The target was a DUF4936 family protein from Aquabacterium sp.

Target sequence: MANHRSLFIYYRVDADKVVPAHQAVARVQHALQRSVPGLQARLMRRSDGVQAGMTTQTWMEVYEHPQGIDPVWMQLLQEQVACLPAGLLGERHCETFEDMPALEFDAPR

Starting antibody Fv, numbered sequentially along its heavy (H:) and light (L:) chains: VH: EVQLVESGGGLVQPGGSLRLSCAASGFSSDILPYSWVRQAPGKGLEWVATIQEVLGSIYYLDSVKGRFTISRDSSKNTLYLQMNSLRAEDTAVYYCAPGSQNRLKYWGQGTLVTVSS VL: DIQMTQSPSSLSASVGDRVTITCKASQNVYNWLAWYQQKPGKAPKTLIYLASKLQTGVPSRFSGSGSGTDFTLTISSLQPEDFATYFCLQSWSPPYTFGQGTKVEIK

Folding the sequences together gives this model.
């Protein structure tokens, strides 16, 4: 049975690197999606991190695939990120989450 | 330089309580997950608990659920393990180990907890 | 719960030997497997994570391989400082579980 987990990757980005970091991560995600059919990728940030005076933002990448998390495309992602300039992104932290079991409402008794 | 200093260990009777602390320095800790890992004398390693504040996730070993509480004070950059209803089998060296799900990246030197009558 | 079984429980080797330690998971852990080294009286040290990635500062004589249920830590040429106990850890599913350890001793 395929795993139904999603991969969450989060890190800090220095405020003065937001533009080049955004472009770099978007290119990585686009290339990964072209190489891995069915992969969905998102890039998000904490909304409170854009207030005046903030020196860093916290970003979140989310990856989902119908077949779940696969070491093969995880390795490809890691290789592409390793090609990014040193210090462009903060240390990347990984966590996995799975869907809660589906509930059936109005089910027959 | 990353430094992790555990404290709060000691000798306690069964049913007693202890609070362990781990003071961290030398890395960004406001989004880094933290774990406690223990090792009974002469035995292997056993994962105890993990806290991940950014995602709001907390996990415990089944045998400590309801007795142990992991928490963190970001203003002091300090991780805690509140241990209640201690049992002889909780006797171990307790390590503080920051790291995300893919690894325990850093390790403190540990603090000894002995539960004996 | 996912059980991790290491083999062998102990081994004796000489400096310069190739050492292989295996870890078997009772369920698929994909690549969510890390290796740690512990010397007597000391805290563990991270060697390998995500089955095969080398932690910064760890010598290249250490390597990891495998995915799914079968994993291997290899020391290509054993050095005096490598005599220690080695543990694997699965972090695919809580409770995260260590193997029982493999003690590597001087022959």

Nothing was measured in the laboratory; all structures and effects on binding were computed.

The first variant combined H:P33T, H:S100W and L:W92Q, and scoring suggested much poorer binding than for the starting design. In CDR-L3, L:W92 had rested against target residues N3 and R5 (target residues carry no prefix), with a backbone hydrogen bond to R5; glutamine made no lasting contact. H:T33 hydrogen-bonded to H93 and H:W100 lay against E91 and H93, but in a different binding orientation. The starting design remained the template, the best design so far, on which each new variant was built.

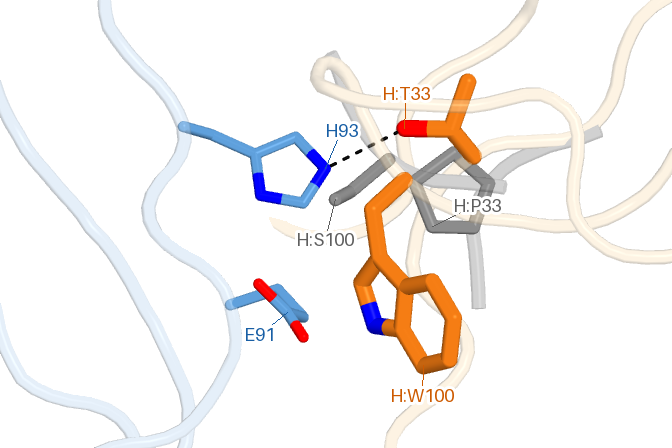
H:S100W and H:P33T near E91 and H93, with the old binder overlaid on the new pose (old side chains gray, new ones orange, target residues blue). Each close-up shows one of several predicted models, with close polar atoms joined by dashes; a bond that most other predictions lack is treated as absent in the text.

In the presence of H:S100T and L:N31R, predicted binding was greatly diminished. H:S100 in CDR-H3 had touched H93, and L:N31 in CDR-L1 had touched the helical residue P71. Either larger side chain may have crowded its site, but the variant could not be placed reliably on the target.

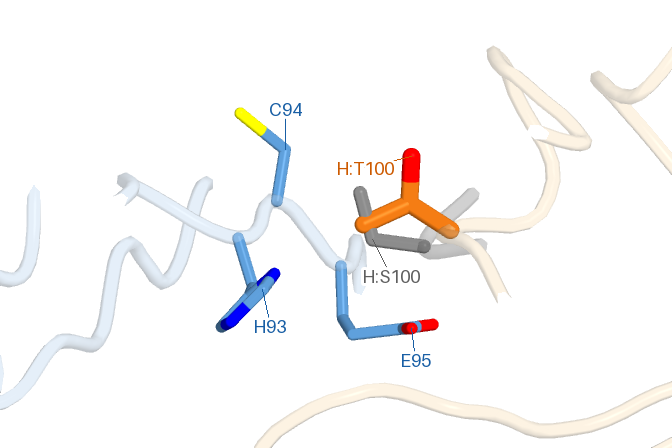
H:S100T beside H93, C94 and E95, with the variant overlaid on the template's pose.

For H:I31L, H:S57G and L:S93I, the computed verdict was worsened binding. H:L31 kept the isoleucine's contacts with Y11, R12 and H93 and added Y10 and T58, while H:G57 gave up a glancing contact with F97. L:I93 could not reproduce the serine's hydrogen bond to R5, a loss that may have outweighed the added packing.

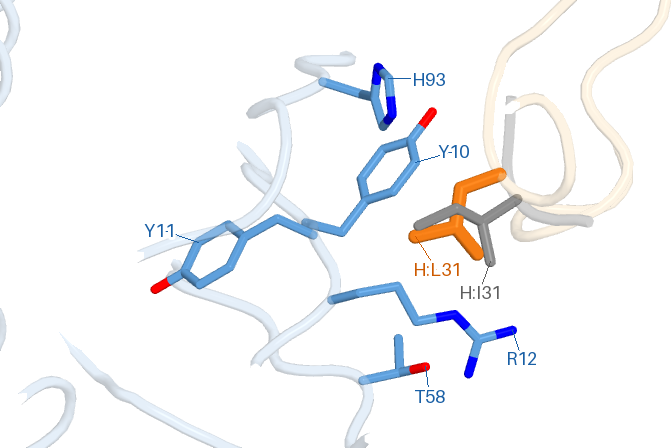
H:I31L among Y10, Y11, R12, T58 and H93.

Scoring H:L32F, L:W32F and L:W92F suggested poorer binding. H:F32 reached E91 as well as H93, but each light-chain phenylalanine covered less than the tryptophan before it: L:F32 lost L7 and C94, and L:F92 lost N3 and the backbone hydrogen bond to R5. H:Q52 also lost its hydrogen bond to Y10. The broader indole rings probably fitted this surface better.

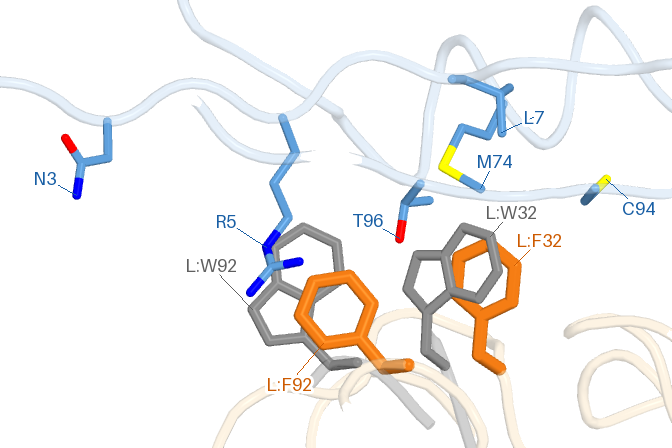
L:W32F and L:W92F with N3, R5, L7, M74, C94 and T96.

With H:L55N and H:N102L, modelled binding fell sharply, and no dependable complex emerged. H:L55 in CDR-H2 had nestled against M60, E95 and F97, whereas H:N102 had only grazed C94. Putting a polar amide on a largely hydrophobic patch was a plausible cause, although the replacements were not separated.

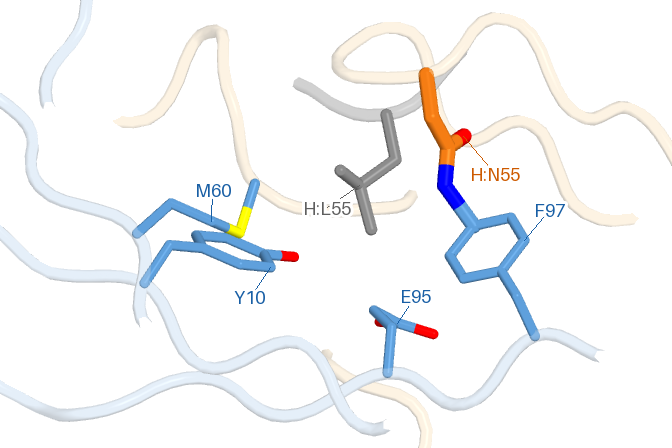
H:L55N near Y10, M60, E95 and F97.

The prediction for H:S100D with H:Q101K was that binding worsened. H:Q101 had paired backbone to backbone with C94 and hydrogen-bonded to T96. Lysine lost these bonds and, while forming a salt bridge with E95, brought its positive charge close to R5. H:D100 gained a hydrogen bond to the C94 backbone, but the gains apparently did not repay the loss of glutamine's fit along the strand.

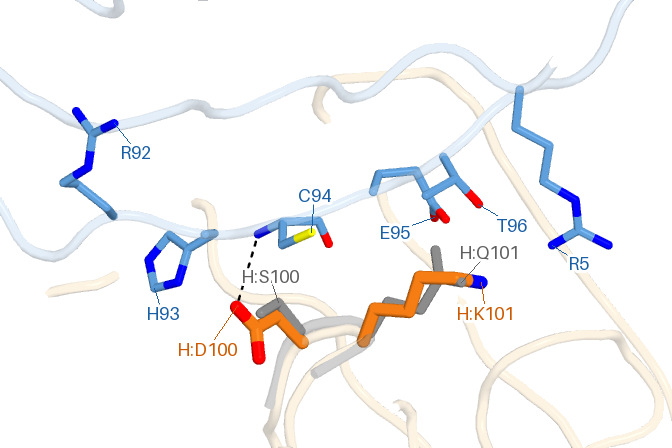
H:Q101K and H:S100D beside R5 and the segment from R92 to T96.

Scoring H:Q52H and L:W92E suggested far poorer binding, with no trustworthy placement of the antibody. H:Q52 had hydrogen-bonded to Y10 and leaned on E95, and L:W92 had covered N3 and R5. Glutamate might seem a natural partner for R5, but it lacks the flat aromatic face that this site may have needed.

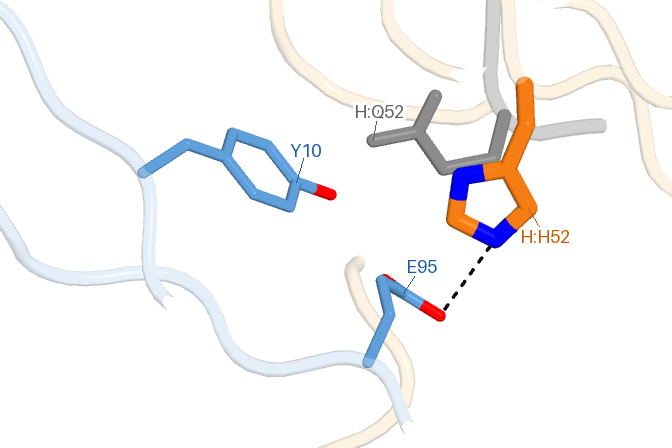
H:Q52H next to Y10 and E95.

In the presence of H:D30G, H:S57R and H:N102E, predicted binding was enhanced. In CDR-H2, H:S57 had only brushed F97; arginine lay against that ring, formed a salt bridge with E95 and hydrogen-bonded to the T96 backbone. H:E102 turned a marginal contact with C94 into a hydrogen bond to its backbone. In exchange, the salt bridge from H:D30 to R12 disappeared, as did the packing of H:Q52 on E95. Arginine's length and charge seemed well matched to the strand, but the gain could be assigned only to the set. All three replacements entered the template.

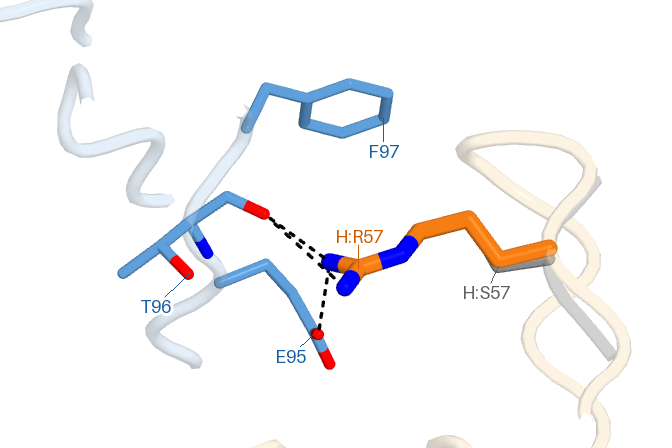
H:S57R with E95, T96 and F97.

For H:L55V and H:S100E, the computed verdict was much worse binding than for the new template, and the complex was left undefined. The shorter valine may have failed to span Y10, M60, E95 and F97 as leucine had. Glutamate may also have been too large for the serine's place against H93.

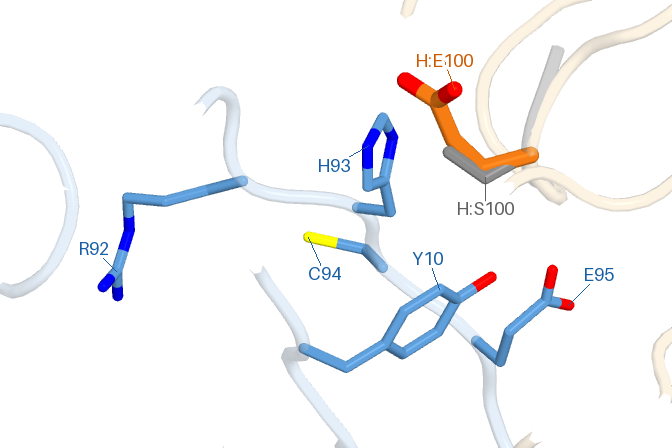
H:S100E near Y10 and the segment from R92 to E95.

Scoring H:Q101K with L:N31S suggested much poorer binding and gave no credible arrangement of the partners. The variant removed both the glutamine bonded along C94 to T96 and the asparagine touching P71. This second setback involving H:K101 strengthened the inference that glutamine mattered there.

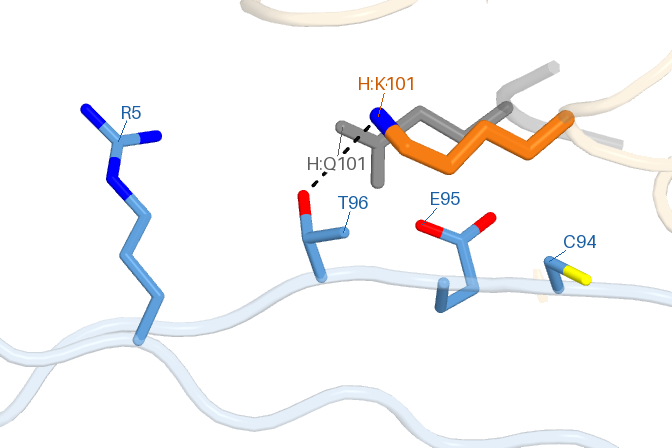
H:Q101K with R5, C94, E95 and T96.

With H:R103L and L:S93G, binding appeared diminished in the model. Leucine in CDR-H3 could not maintain the salt bridge from H:R103 to E91 and found no other stable contact. Glycine, lacking serine's hydroxyl, lost the hydrogen bond to R5. Each replacement thus removed a polar interaction without compensation, which probably explained the decline.

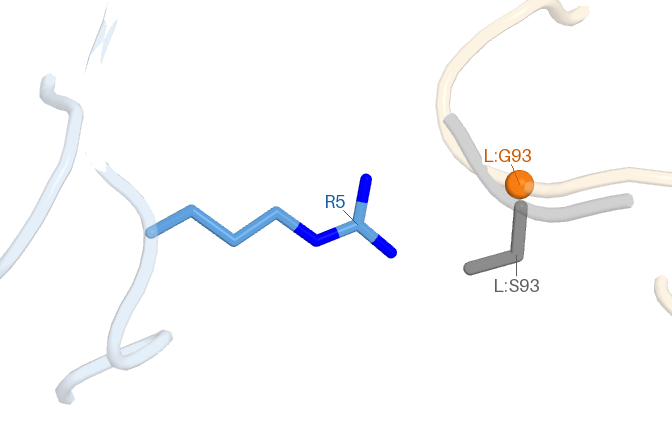
L:S93G beside R5.

The prediction for L:L50S, L:K53S and L:S93E was severely worsened binding, without a reliable structure. In CDR-L2, L:L50 had rested on M74, and L:K53 had hydrogen-bonded to Q75 and Q78. Serines were probably too short to reach this helix, and the third replacement again removed the hydroxyl that had bonded to R5.

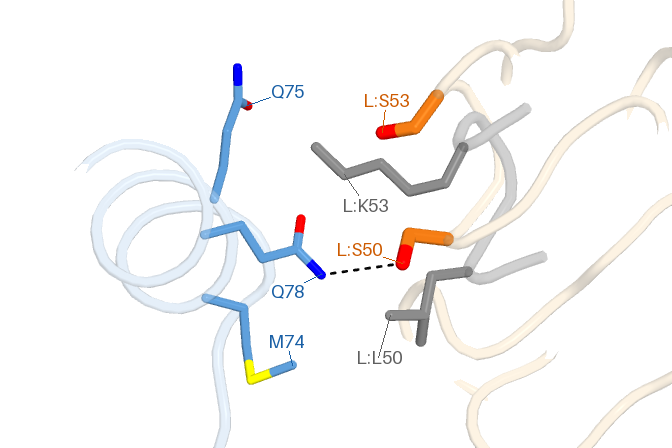
L:L50S and L:K53S opposite M74, Q75 and Q78.

Scoring H:G30T, H:Q101S and H:R103V suggested far poorer binding, and the antibody's position became uncertain. H:G30 had no persistent contact to lose. The likelier costs lay in CDR-H3, which gave up both the glutamine that ran along the target strand and the arginine paired with E91.

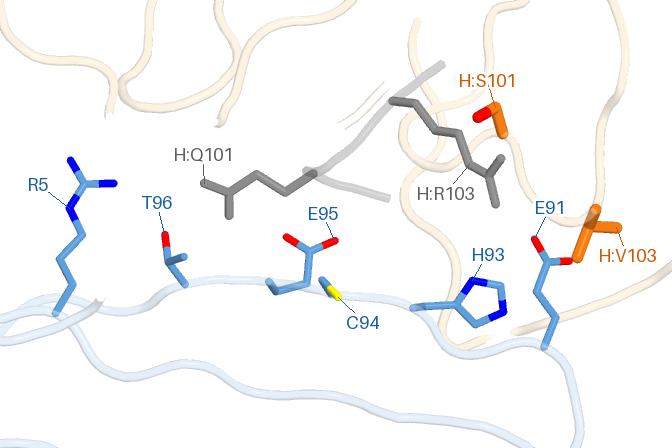
H:Q101S and H:R103V near R5, E91 and H93 to T96, with the variant overlaid on the template's pose.

In the presence of H:G30V, H:I31R and H:S100K, predicted binding dropped steeply. H:I31 in CDR-H1 had fitted among Y10, Y11, R12 and H93, with H:S100 also against H93. Long, positive side chains so near R12 may have caused crowding and repulsion, though there was no convincing complex in which to check this.

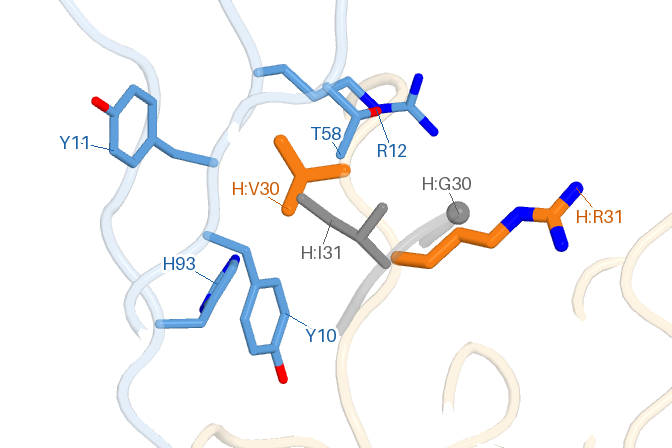
H:I31R and H:G30V near Y10, Y11, R12, T58 and H93, with the variant overlaid on the template's pose.

For H:L32Y and H:Q52S, the computed verdict was improved binding. H:L32 had touched only H93; tyrosine kept that contact, extended over E91 and hydrogen-bonded to it, a bond the earlier phenylalanine had not made. In CDR-H2, the compact H:S52 preserved the hydrogen bond to Y10 and added another to E95. Hydroxyl groups are good donors to carboxylates, so either replacement may have contributed. Both were carried into the template.

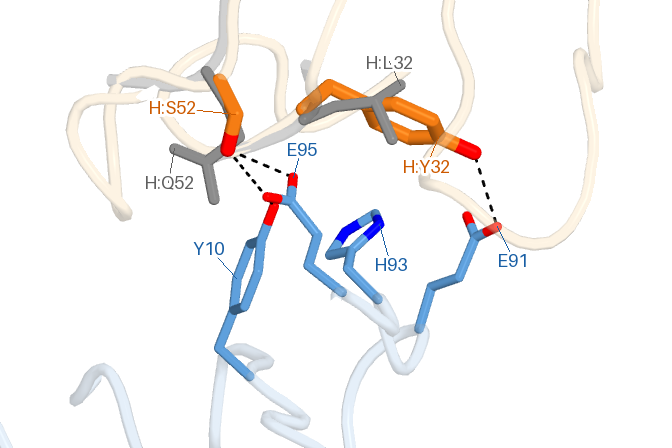
H:L32Y and H:Q52S with Y10, E91, H93 and E95.

Scoring H:Y32R, H:S100Y and L:N31H against this template suggested much poorer binding, with no well-defined binding mode. The variant removed the tyrosine from E91 and H93 and altered the residue facing P71. It also put a bulky ring where H:S100 had touched H93 and, by then, hydrogen-bonded to the C94 backbone, a space that was probably too tight.

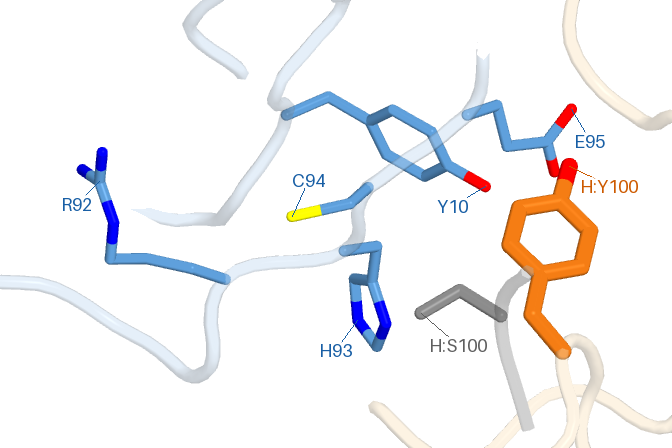
H:S100Y near Y10 and R92 to E95, with the variant overlaid on the template's pose.

With H:I31V, L:N31F and L:L50I, modelled binding was diminished. H:V31 no longer reached Y11, and L:I50 only skimmed M74. L:F31 spread from P71 onto I69, D70 and M74, but its neighbour L:Y30 lost P71 and a hydrogen bond to the M1 backbone. Other contacts appeared, including a hydrogen bond from H:E102 to Q78, so the contacts alone did not clearly explain the decline.

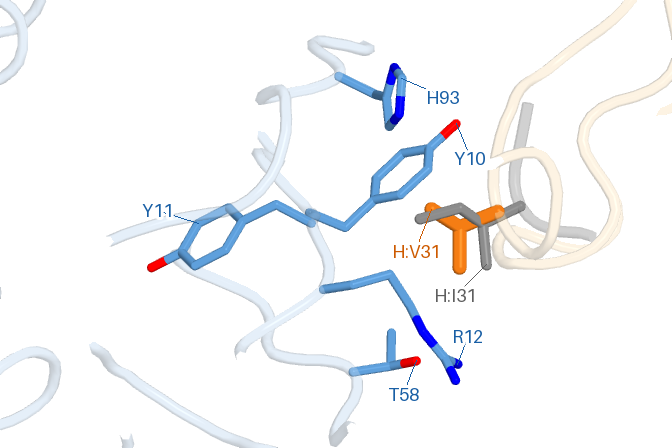
H:I31V among Y10, Y11, R12, T58 and H93.

The best design overall carried H:D30G, H:L32Y, H:Q52S, H:S57R and H:N102E, with the light chain unchanged. It was predicted to bind far better than the starting antibody, and its interface was modelled with confidence.

Final sequence: VH: EVQLVESGGGLVQPGGSLRLSCAASGFSSGIYPYSWVRQAPGKGLEWVATISEVLGRIYYLDSVKGRFTISRDSSKNTLYLQMNSLRAEDTAVYYCAPGSQERLKYWGQGTLVTVSS VL: DIQMTQSPSSLSASVGDRVTITCKASQNVYNWLAWYQQKPGKAPKTLIYLASKLQTGVPSRFSGSGSGTDFTLTISSLQPEDFATYFCLQSWSPPYTFGQGTKVEIK

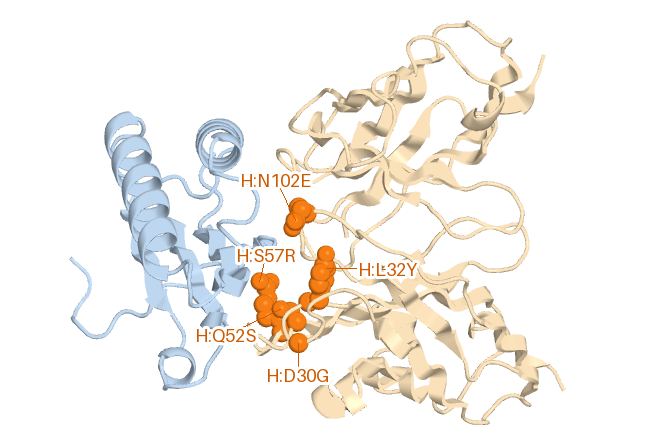
The whole final complex, with the target pale blue, the binder pale orange and side chains that differ from the start shown as orange spheres.

The predictions favored a heavy chain that followed the target from E91 to F97 with complementary charges and hydrogen bonds. E91 was best served by H:Y32 and the positive H:R103 and H:K105, and E95 by the hydroxyl of H:S52 and the long, positive H:R57. A small serine at H:100 and glutamine at H:101 engaged the strand's backbone. Hydrophobic side chains flanked these bonds, with H:I31 against Y10 to R12 and H93, and H:L55 against Y10, M60 and F97.

On the light chain, they favored tryptophan at L:32, over L7, M74, C94 and T96, and at L:92, over N3 and R5. They also favored keeping the hydroxyl of L:S93 for R5, and L:Y30, L:N31, L:L50 and L:K53 along the helix bearing P71, M74 and Q75.

The changes to avoid were enlarging H:S100, replacing H:Q101 or H:R103, shrinking the tryptophans, and making H:I31 or H:L55 shorter or polar. Because every variant combined replacements, these preferences for individual positions remained inferences. The predicted gains came from variants that added polar partners between E91 and T96 while preserving the hydrophobic packing around them.